Redesigning an antibody interface against a Grimontia nickel uptake protein

The target is the nickel uptake substrate-specific transmembrane region from Grimontia, possibly just one domain of it: MKKTLATALLMLAASPVFAANTDITVVPVPGGAFVTVTQDGQPLEGTEVVTKPEIFGAKVTDDQGRAFFSASPQITQRVEFSVTDTDGHKVSQTRTIERRE

The starting binder is an antibody Fv: VH: EVQLVQSGAEVKKPGESLKISCKGSGYTFTSSYIGWVRQMPGKGLEWMGIINPDSSRIRYSPSFQGQVTISADKSISTAYLQWSSLKASDTAMYYCARGLKKGSPNAFDIWGQGTMVTVSS VL: DIQMTQSPSTLSASVGDRVTITCRASQSILKFLAWYQQRPGKAPKLLIYKASTLQSGVPSRFSGSGSGTEFTLTISSLQPDDFATYYCQHYVHGSPPLTFGQGTKVEIK

Here is the predicted structure of the unmutated complex.
């Protein structure tokens, strides 16, 4: 169940719930991906981007909210890229990462 | 002046409950995270967890998940650390510390004075 | 999890010495590292954040450098108040929690 703030605001009333809007964007390339993380439209720096399967490892976003993954997997496979935002919520995007020729 | 003021030292017996406090002043309490740090006698610093006082969302260190409860009451600018059943191994100094909430995680820039908790038979 | 390892664990030095303490991360944390000083019986005090930025009110004899996995705290000329324990800490936000190094005790020679 969501924490008190989110739970208390499940009503149909017009009052908006102001939670951080964290987004992850994954642009695949052969053997890897460019990842961008934003929170409320601003780069989210210093944040670990993790992968599943873990073959790609983890990278920390830079001052522009970006991380680059280059693992050259043995097979084309789906990889989940995720961050845990400043409030502890996981945000993810899964992309197909092609093996590099 | 930005301060975190913690509740006073505690002497307890194993099995007793305890709730210690950390009151922030001189800044907008909900603009920062509050972290809790344990220091066992003669040992280093151990991060226990962090709370966003505005949302009440908490992240615990795996070592402390299920061992303590972190909470906050933003109406009185106070964060809490509590145990339902103390053990002798909980004897330690406990600090609260402020971490700013910018687009980047922040280091702990302001620390409370510490609360010594002694748990002995 | 990101492991933080400091070296040395203890060092002996005299007033006026240049002191260097290192901190290594098990994976890149870019520049998201802080250094703290803890004098005996006192709360920790932030010295440096973002690897090299001096916190307001900290004497200029303290400096930090490094990025990625290896970081250094330097005290250019040790003063009597600098005999303390120093901790590094990554503050990368993510799945693994914040962690501290095990500390470096700077003792009078």
């Amino acid at each position: 169940m969501k924490k008190t703030l989110a739970t208390a605001l499940l009503m149909l009333a017009a009052s908006p719930v102001f939670a951080a809007n964290t987004d992850i964007t994954v642009v695949p390339v052969p053997g890897g991906a460019f990842v961008t993380v934003t929170q409320d439209g601003q780069p989210l720096e210093g944040t670990e981007v993790v992968t599943k399967p873990e073959i790609f490892g983890a990278k920390v976003t830079d001052d522009q909210g970006r991380a680059f993954f280059s693992a050259s997997p043995q097979i084309t496979q789906r990889v989940e890229f995720s961050v845990t935002d400043t409030d502890g919520h996981k945000v993810s995007q899964t992309r197909t990462i092609e093996r590099r020729e | 002046e930005v301060q975190l003021v913690q509740s006073g030292a505690e002497v307890k017996k194993p099995g007793e409950s305890l709730k210690i406090s950390c009151k922030g002043s001189g800044y907008t309490f909900t603009s920062s995270y509050i972290g809790w740090v344990r220091q066992m006698p003669g040992k280093g610093l151990e991060w226990m967890g962090i709370i966003n006082p505005d949302s009440s969302r908490i992240r615990y260190s795996p070592s402390f998940q299920g061992q303590v409860t972190i909470s906050a009451d933003k109406s009185i600018s106070t964060a809490y650390l509590q145990w339902s059943s103390l053990k002798a191994s909980d004897t330690a100094m406990y600090y609260c510390a402020r971490g700013l909430k910018k687009g980047s995680p922040n280091a702990f820039d302001i620390w409370g004075q510490g609360t010594m908790v002694t748990v002995s038979s | 999890d990101i492991q933080m390892t400091q070296s040395p664990s203890t060092l002996s030095a005299s007033v006026g010495d240049r002191v260097t303490i290192t901190c290594r991360a098990s994976q890149s944390i870019l520049k998201f590292l802080a250094w703290y000083q803890q004098r005996p019986g006192k709360a920790p005090k932030l010295l440096i954040y973002k690897a090299s930025t001096l916190q307001s009110g900290v004497p200029s004899r303290f400096s930090g450098s490094g990025s990625g996995t290896e970081f250094t705290l330097t005290i250019s000329s040790l003063q009597p108040d600098d005999f303390a324990t120093y901790y590094c800490q990554h503050y990368v936000h993510g799945s693994p929690p914040l962690t501290f190094g095990q500390g470096t005790k700077v003792e009078i020679k």

The site runs along target residues Q42 to E48, with V60 and D62 on one side and T84 to G88 on the other. It is an acidic surface of strands and loops. Antibody residues are marked HC (heavy chain) or LC (light chain) and numbered sequentially along each chain, while unmarked residues belong to the target.

Nothing here comes from a lab, as both the structures and the effects on binding are computed. Each design is built on and compared with the best one so far, called the template.

Q: HC Y33 hydrogen bonds to T86, and LC L30 rests on V60 and D62. LC H93 pairs its backbone with G46 and E48, bonds to the D85 backbone and touches T86. What happens with HC Y to L at position 33, LC L to Y at position 30 and LC H to Q at position 93?

A: Predicted affinity stays about level, and the template stands. HC L33 lets go of T86, LC Y30 shifts to D62 and D63, and LC Q93 keeps only the backbone pairing. Elsewhere, LC K50 gains a salt bridge to D63 and LC S95 takes over from LC Q27 in bonding to E48, so gains may offset losses.

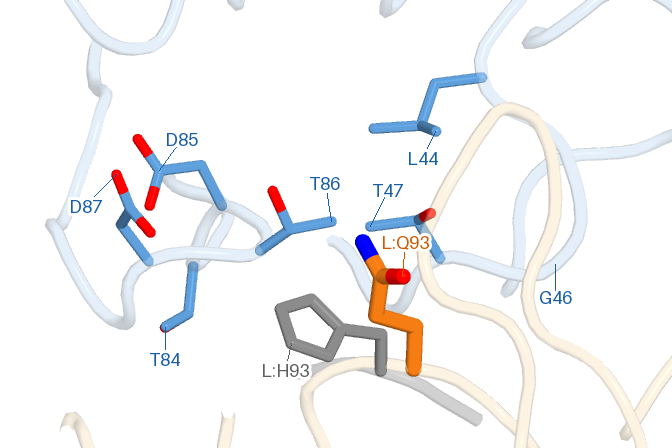
LC H to Q at position 93 near G46, D85 and T86, with the old side chain gray, the new one orange and target residues blue. The close-ups each come from a single predicted structure, whose polar contacts are dashed; some don't hold up in repeat predictions, and the text doesn't count them.

Q: HC S104 hydrogen bonds to E45, and LC L30 lies against V60 and D62. How does the antibody take HC S to I at position 104 with LC L to F at position 30?

A: It is predicted to bind worse, and no reliable pose emerges. Isoleucine has no hydroxyl to offer E45, though the bulkier phenylalanine could also be responsible.

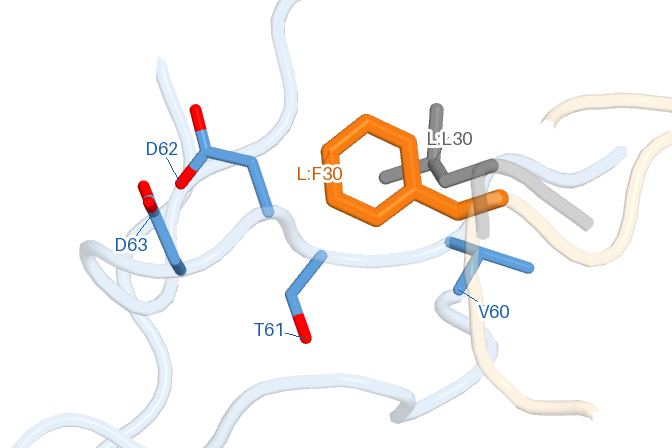
LC L to F at position 30 beside V60, D62 and D63.

Q: LC H93 bonds to the target's backbone, while its neighbor LC G94 only grazes E48. What about LC H to Y at position 93 and G to N at position 94?

A: Predicted affinity falls, and the placement becomes uncertain. A larger ring or the loss of a flexible glycine might disturb this stretch of CDR-L3.

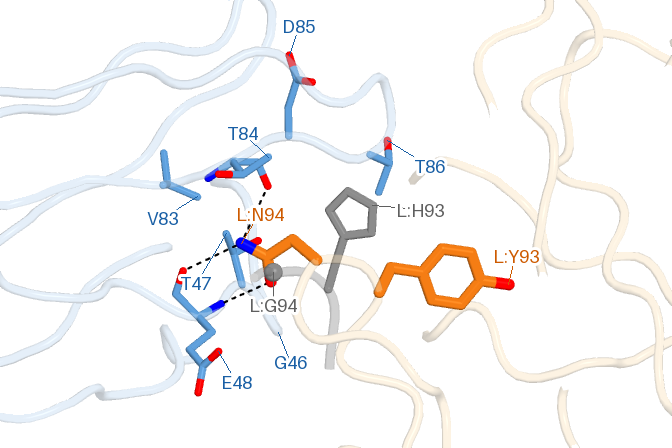
LC H to Y at position 93 and G to N at position 94, with G46, E48, D85 and T86.

Q: LC L30 and LC V92 both contact V60, and they also touch D62 and E48, respectively. What follows from LC L to S at position 30 and V to R at position 92?

A: The pair is predicted to diminish binding, leaving no trustworthy pose. Arginine might seem suited to an acidic site, but both replacements remove hydrophobic side chains from around V60, which may matter more.

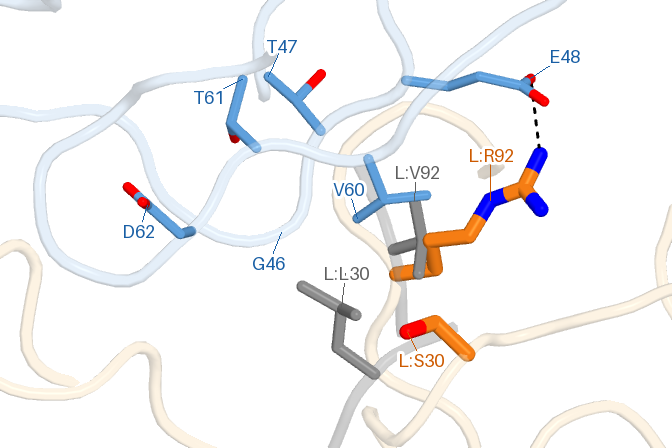
LC V to R at position 92 and L to S at position 30, near E48, V60 and D62.

Q: Take LC H to Y at position 93 alone, where the histidine reaches D85 and T86. What does it do?

A: This design is predicted to bind worse, with its pose unresolved. Tyrosine is therefore unfavorable even with LC G94 intact, perhaps because it is too large to bond where histidine does.

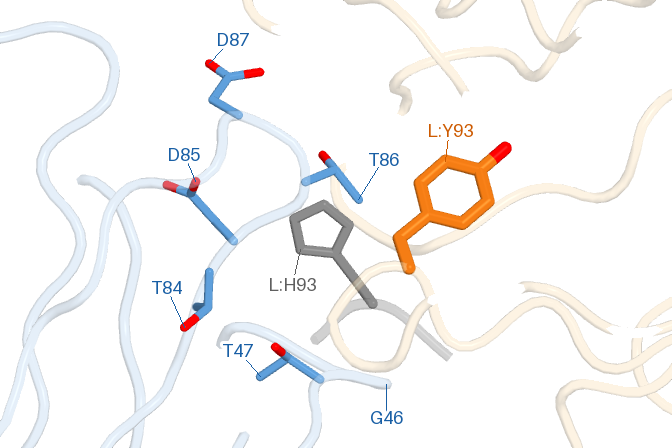
LC H to Y at position 93 among G46, T47, D85 and T86.

Q: LC H93 holds G46 and E48 through its backbone, and also contacts D85 and T86. What is the effect of LC H to A at position 93?

A: Predicted affinity falls, and the model cannot settle on a complex. Alanine has the same backbone atoms, so the side chain seems to matter too, probably by supplying a well-placed polar group.

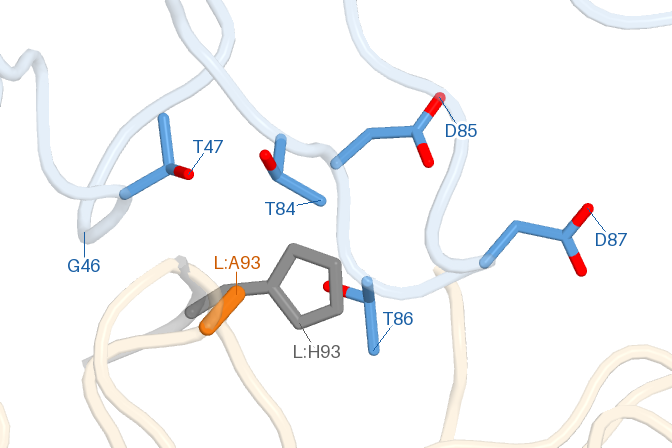
LC H to A at position 93 among G46, T47, D85 and T86.

Q: HC R57 hydrogen bonds to H89 and the D87 backbone, HC G103 brushes E45, and LC P96 has no lasting contact. How does a design fare with HC R to N at position 57, HC G to R at position 103 and LC P to T at position 96?

A: It is predicted to bind better and becomes the template. HC R103 lies along Q42 and L44 and forms a backbone hydrogen bond with E45. HC N57 settles against G88, LC T96 skims E48, and LC S95 gains a bond to E48, while HC Y33 loses one to T86. The wider grip on the Q42 to E45 loop is a plausible reason, but the replacements cannot be credited separately.

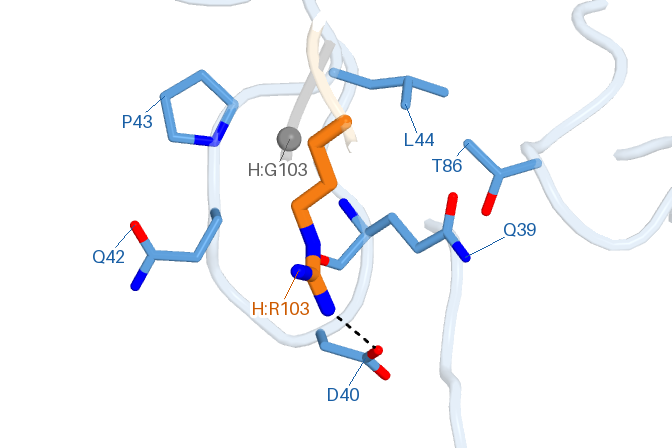
HC G to R at position 103 alongside Q42, P43 and L44.

Q: LC S95 now hydrogen bonds to E48 through both backbone and side chain. What comes of LC S to H at position 95?

A: The design is predicted to bind far worse and has no dependable pose. A small hydroxyl suits a nearby carboxylate, and an imidazole ring probably cannot fit the same geometry.

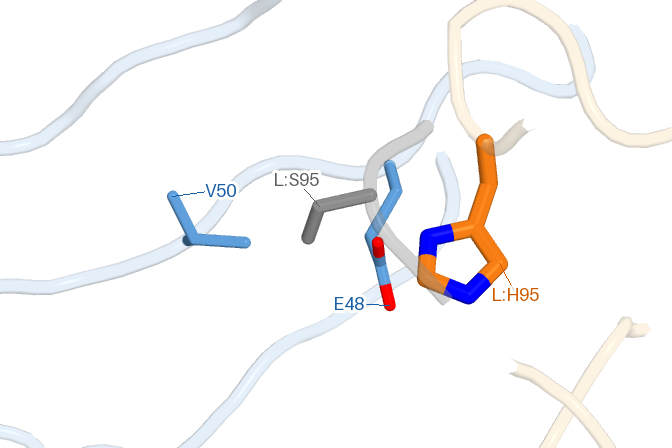
LC S to H at position 95 next to E48 and V50.

Q: HC N57 touches G88, and LC F32 covers E45, G46 and V60. What do HC N to Q at position 57 and LC F to H at position 32 bring?

A: Predicted affinity falls steeply. LC H32 gains a bond to the G46 backbone but leaves V60, HC Q57 moves to D87, and HC P105 loses contact with G46. The new bond may be poor compensation for lost nonpolar packing, although either replacement could contribute.

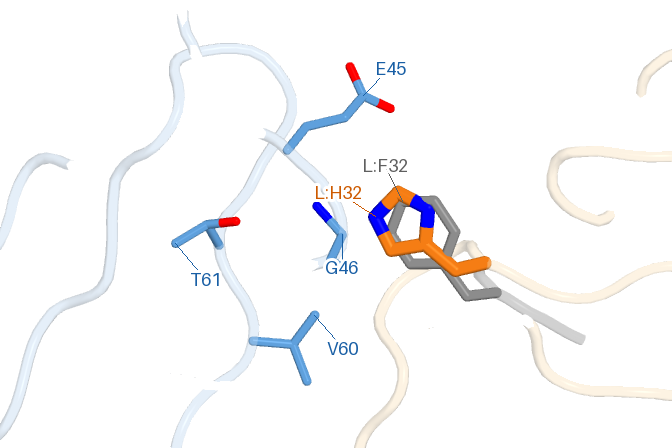
LC F to H at position 32 facing E45, G46 and V60.

Q: LC L30, LC F32 and LC V92 all meet at V60. What if the design has LC L to F at position 30, F to N at position 32 and V to S at position 92?

A: These are predicted to diminish binding greatly, and no clear pose remains. With positions 32 and 92 both polar, the hydrophobic cluster around V60 likely comes apart.

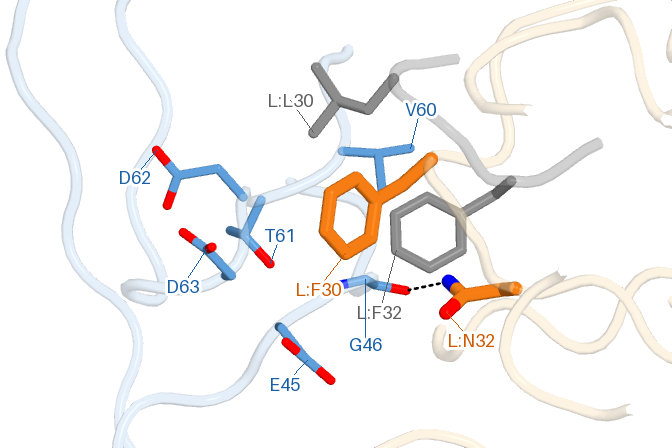
LC L to F at position 30 and F to N at position 32, around G46, V60 and D62.

Q: In the current template, LC H93 pairs with G46 and E48, touches T47 and T86, and bonds to the D85 backbone. How does LC H to Q at position 93 do by itself?

A: Predicted affinity rises, making this the new template. LC Q93 keeps the backbone pairing and the T86 contact, and bonds to the backbone of T84 instead, though LC S95 loses a bond to E48. A flexible, neutral amide appears to suit this spot better than a ring or a methyl group. The same replacement came earlier in a combination that made little difference, so context matters.

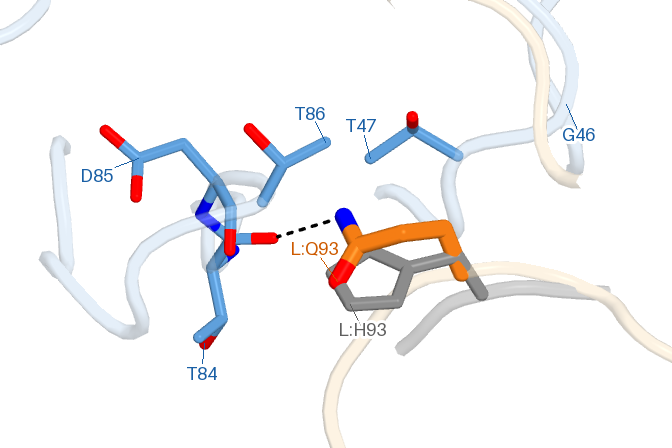
LC H to Q at position 93 with G46, T47, T84 and T86.

Q: LC F32 spreads its ring across E45, G46 and V60. What happens with LC F to Q at position 32 alone?

A: It is predicted to bind worse. LC Q32 touches only G46, and a salt bridge gained between LC K50 and E45 does not make up the difference. This suggests the broad nonpolar ring is valuable in its own right.

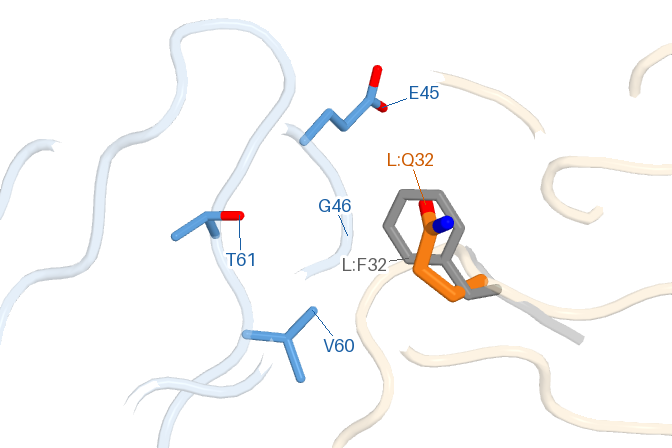
LC F to Q at position 32 near E45, G46 and V60.

Q: HC Y33 leans on T86 and bonds to its backbone, while HC G99 makes no regular target contact. What results from HC Y to L at position 33 and G to A at position 99?

A: Together they are predicted to boost binding, and the template takes both. HC L33 still touches T86, and HC A99 stays clear of the target. HC N57 now bonds to the T86 backbone, HC S55 meets D87, and LC K50 forms a salt bridge with E45. The smaller leucine may let CDR-H2 approach, or alanine may steady CDR-H3.

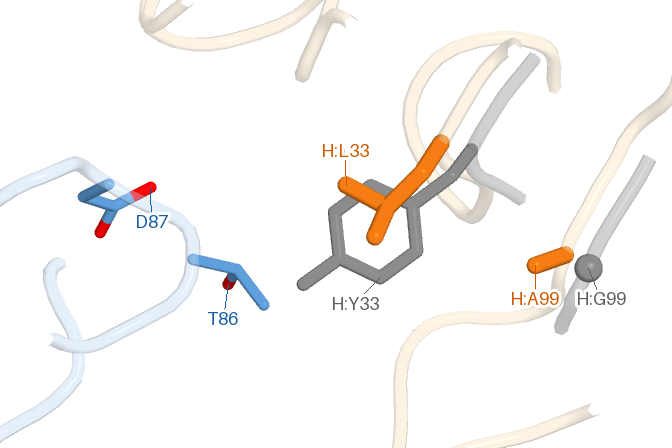
HC Y to L at position 33 and G to A at position 99, with T86 and D87.

Q: LC Q93 pairs with G46 and E48, touches T47 and bonds to the T84 backbone. How does LC Q to K at position 93 compare?

A: Predicted affinity falls. LC K93 retains only the backbone pairing. HC N52 loses its bond to T86, HC S55 leaves D87, and HC R103 loses its bond to E45. Even on an acidic target, this position seems to need a precisely placed hydrogen bond more than a positive charge.

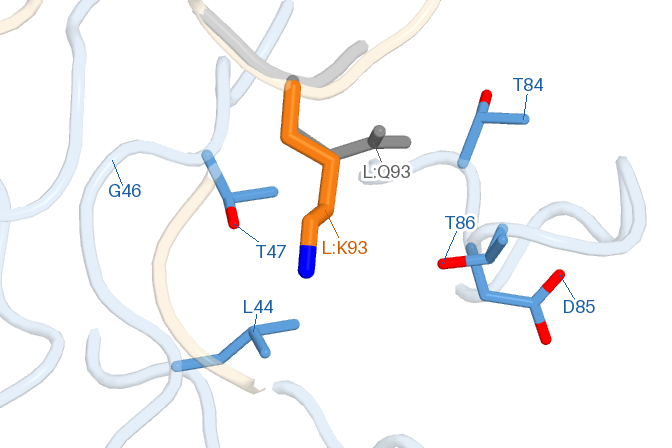
LC Q to K at position 93 amid G46, T47, T84 and T86.

Q: HC L33 sits on T86, LC L30 on V60 and D62, and LC F32 on E45, G46 and V60. What about HC L to V at position 33, LC L to R at position 30 and LC F to S at position 32?

A: The design is predicted to bind worse. LC R30 keeps the old contacts and adds a bond to the V60 backbone, but HC V33 falls short of T86, LC S32 hardly reaches G46, and HC R103 loses its bond to E45. The shortened side chains probably leave gaps.

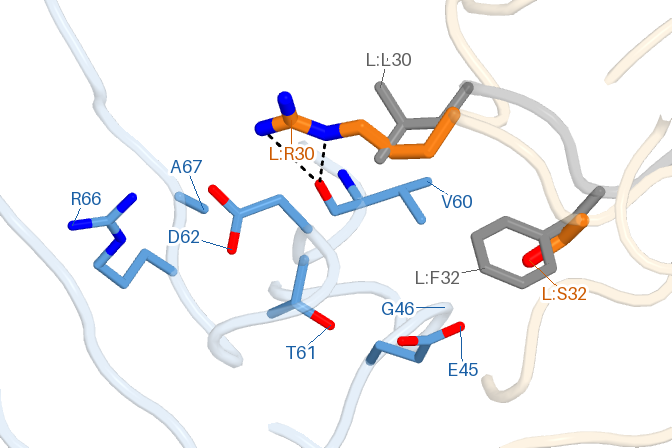
LC L to R at position 30 and F to S at position 32, near G46, V60 and D62.

Q: HC S104 hydrogen bonds to E45, and LC V92 nestles against E48 and V60. What is the effect of HC S to A at position 104 with LC V to N at position 92?

A: Predicted affinity falls sharply, and the pose is left in doubt. One replacement removes a hydroxyl from beside E45 and the other puts a polar group by V60, so either could be the cause.

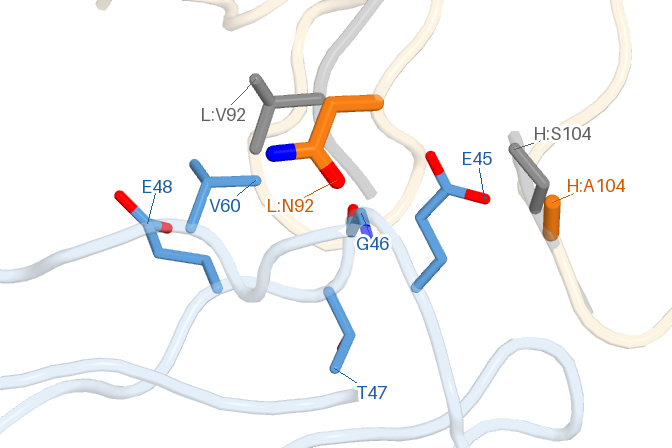
LC V to N at position 92 and HC S to A at position 104, with E45, E48 and V60.

The best design carries HC L33, HC N57, HC A99, HC R103, LC Q93 and LC T96. It is predicted to bind far better than the start, with a confidently modelled interface: VH: EVQLVQSGAEVKKPGESLKISCKGSGYTFTSSLIGWVRQMPGKGLEWMGIINPDSSNIRYSPSFQGQVTISADKSISTAYLQWSSLKASDTAMYYCARALKKRSPNAFDIWGQGTMVTVSS VL: DIQMTQSPSTLSASVGDRVTITCRASQSILKFLAWYQQRPGKAPKLLIYKASTLQSGVPSRFSGSGSGTEFTLTISSLQPDDFATYYCQHYVQGSTPLTFGQGTKVEIK

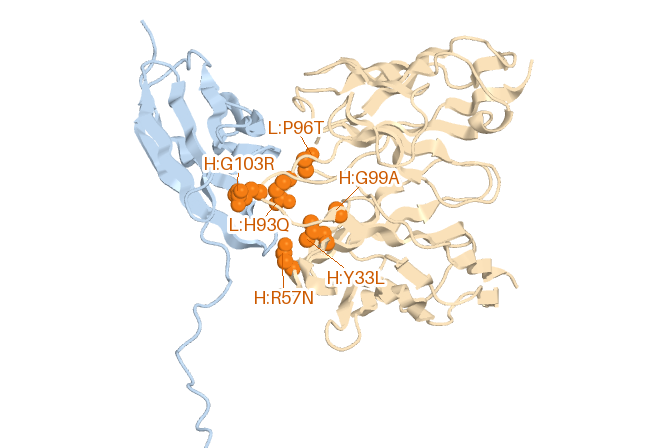
The final complex, with the target pale blue, the binder pale orange and side chains that differ from the start as orange spheres.

The predictions favor a binder that pairs its backbone with the target's E45 to E48 stretch, as HC R103 and LC Q93 do. At LC position 93, glutamine reaching the T84 backbone is preferred over histidine, while tyrosine, alanine and lysine are best avoided. Around V60 they favor hydrophobic cover from LC L30, LC F32 and LC V92. Every design that makes LC position 32 or 92 polar is predicted to bind worse, although only position 32 is tested alone.

The acidic side chains appear to suit small hydroxyl partners, with LC S95 and LC T96 at E48, and HC S104 at E45 alongside the LC K50 salt bridge. Histidine at LC position 95 is strongly disfavored. On the T86 to G88 loop, the favored arrangement combines packing by HC L33 and HC S55 with hydrogen bonds from HC N52 and HC N57. Adding positive charge is no general remedy in these predictions, which favor keeping the backbone bonds and the nonpolar cover of V60 intact.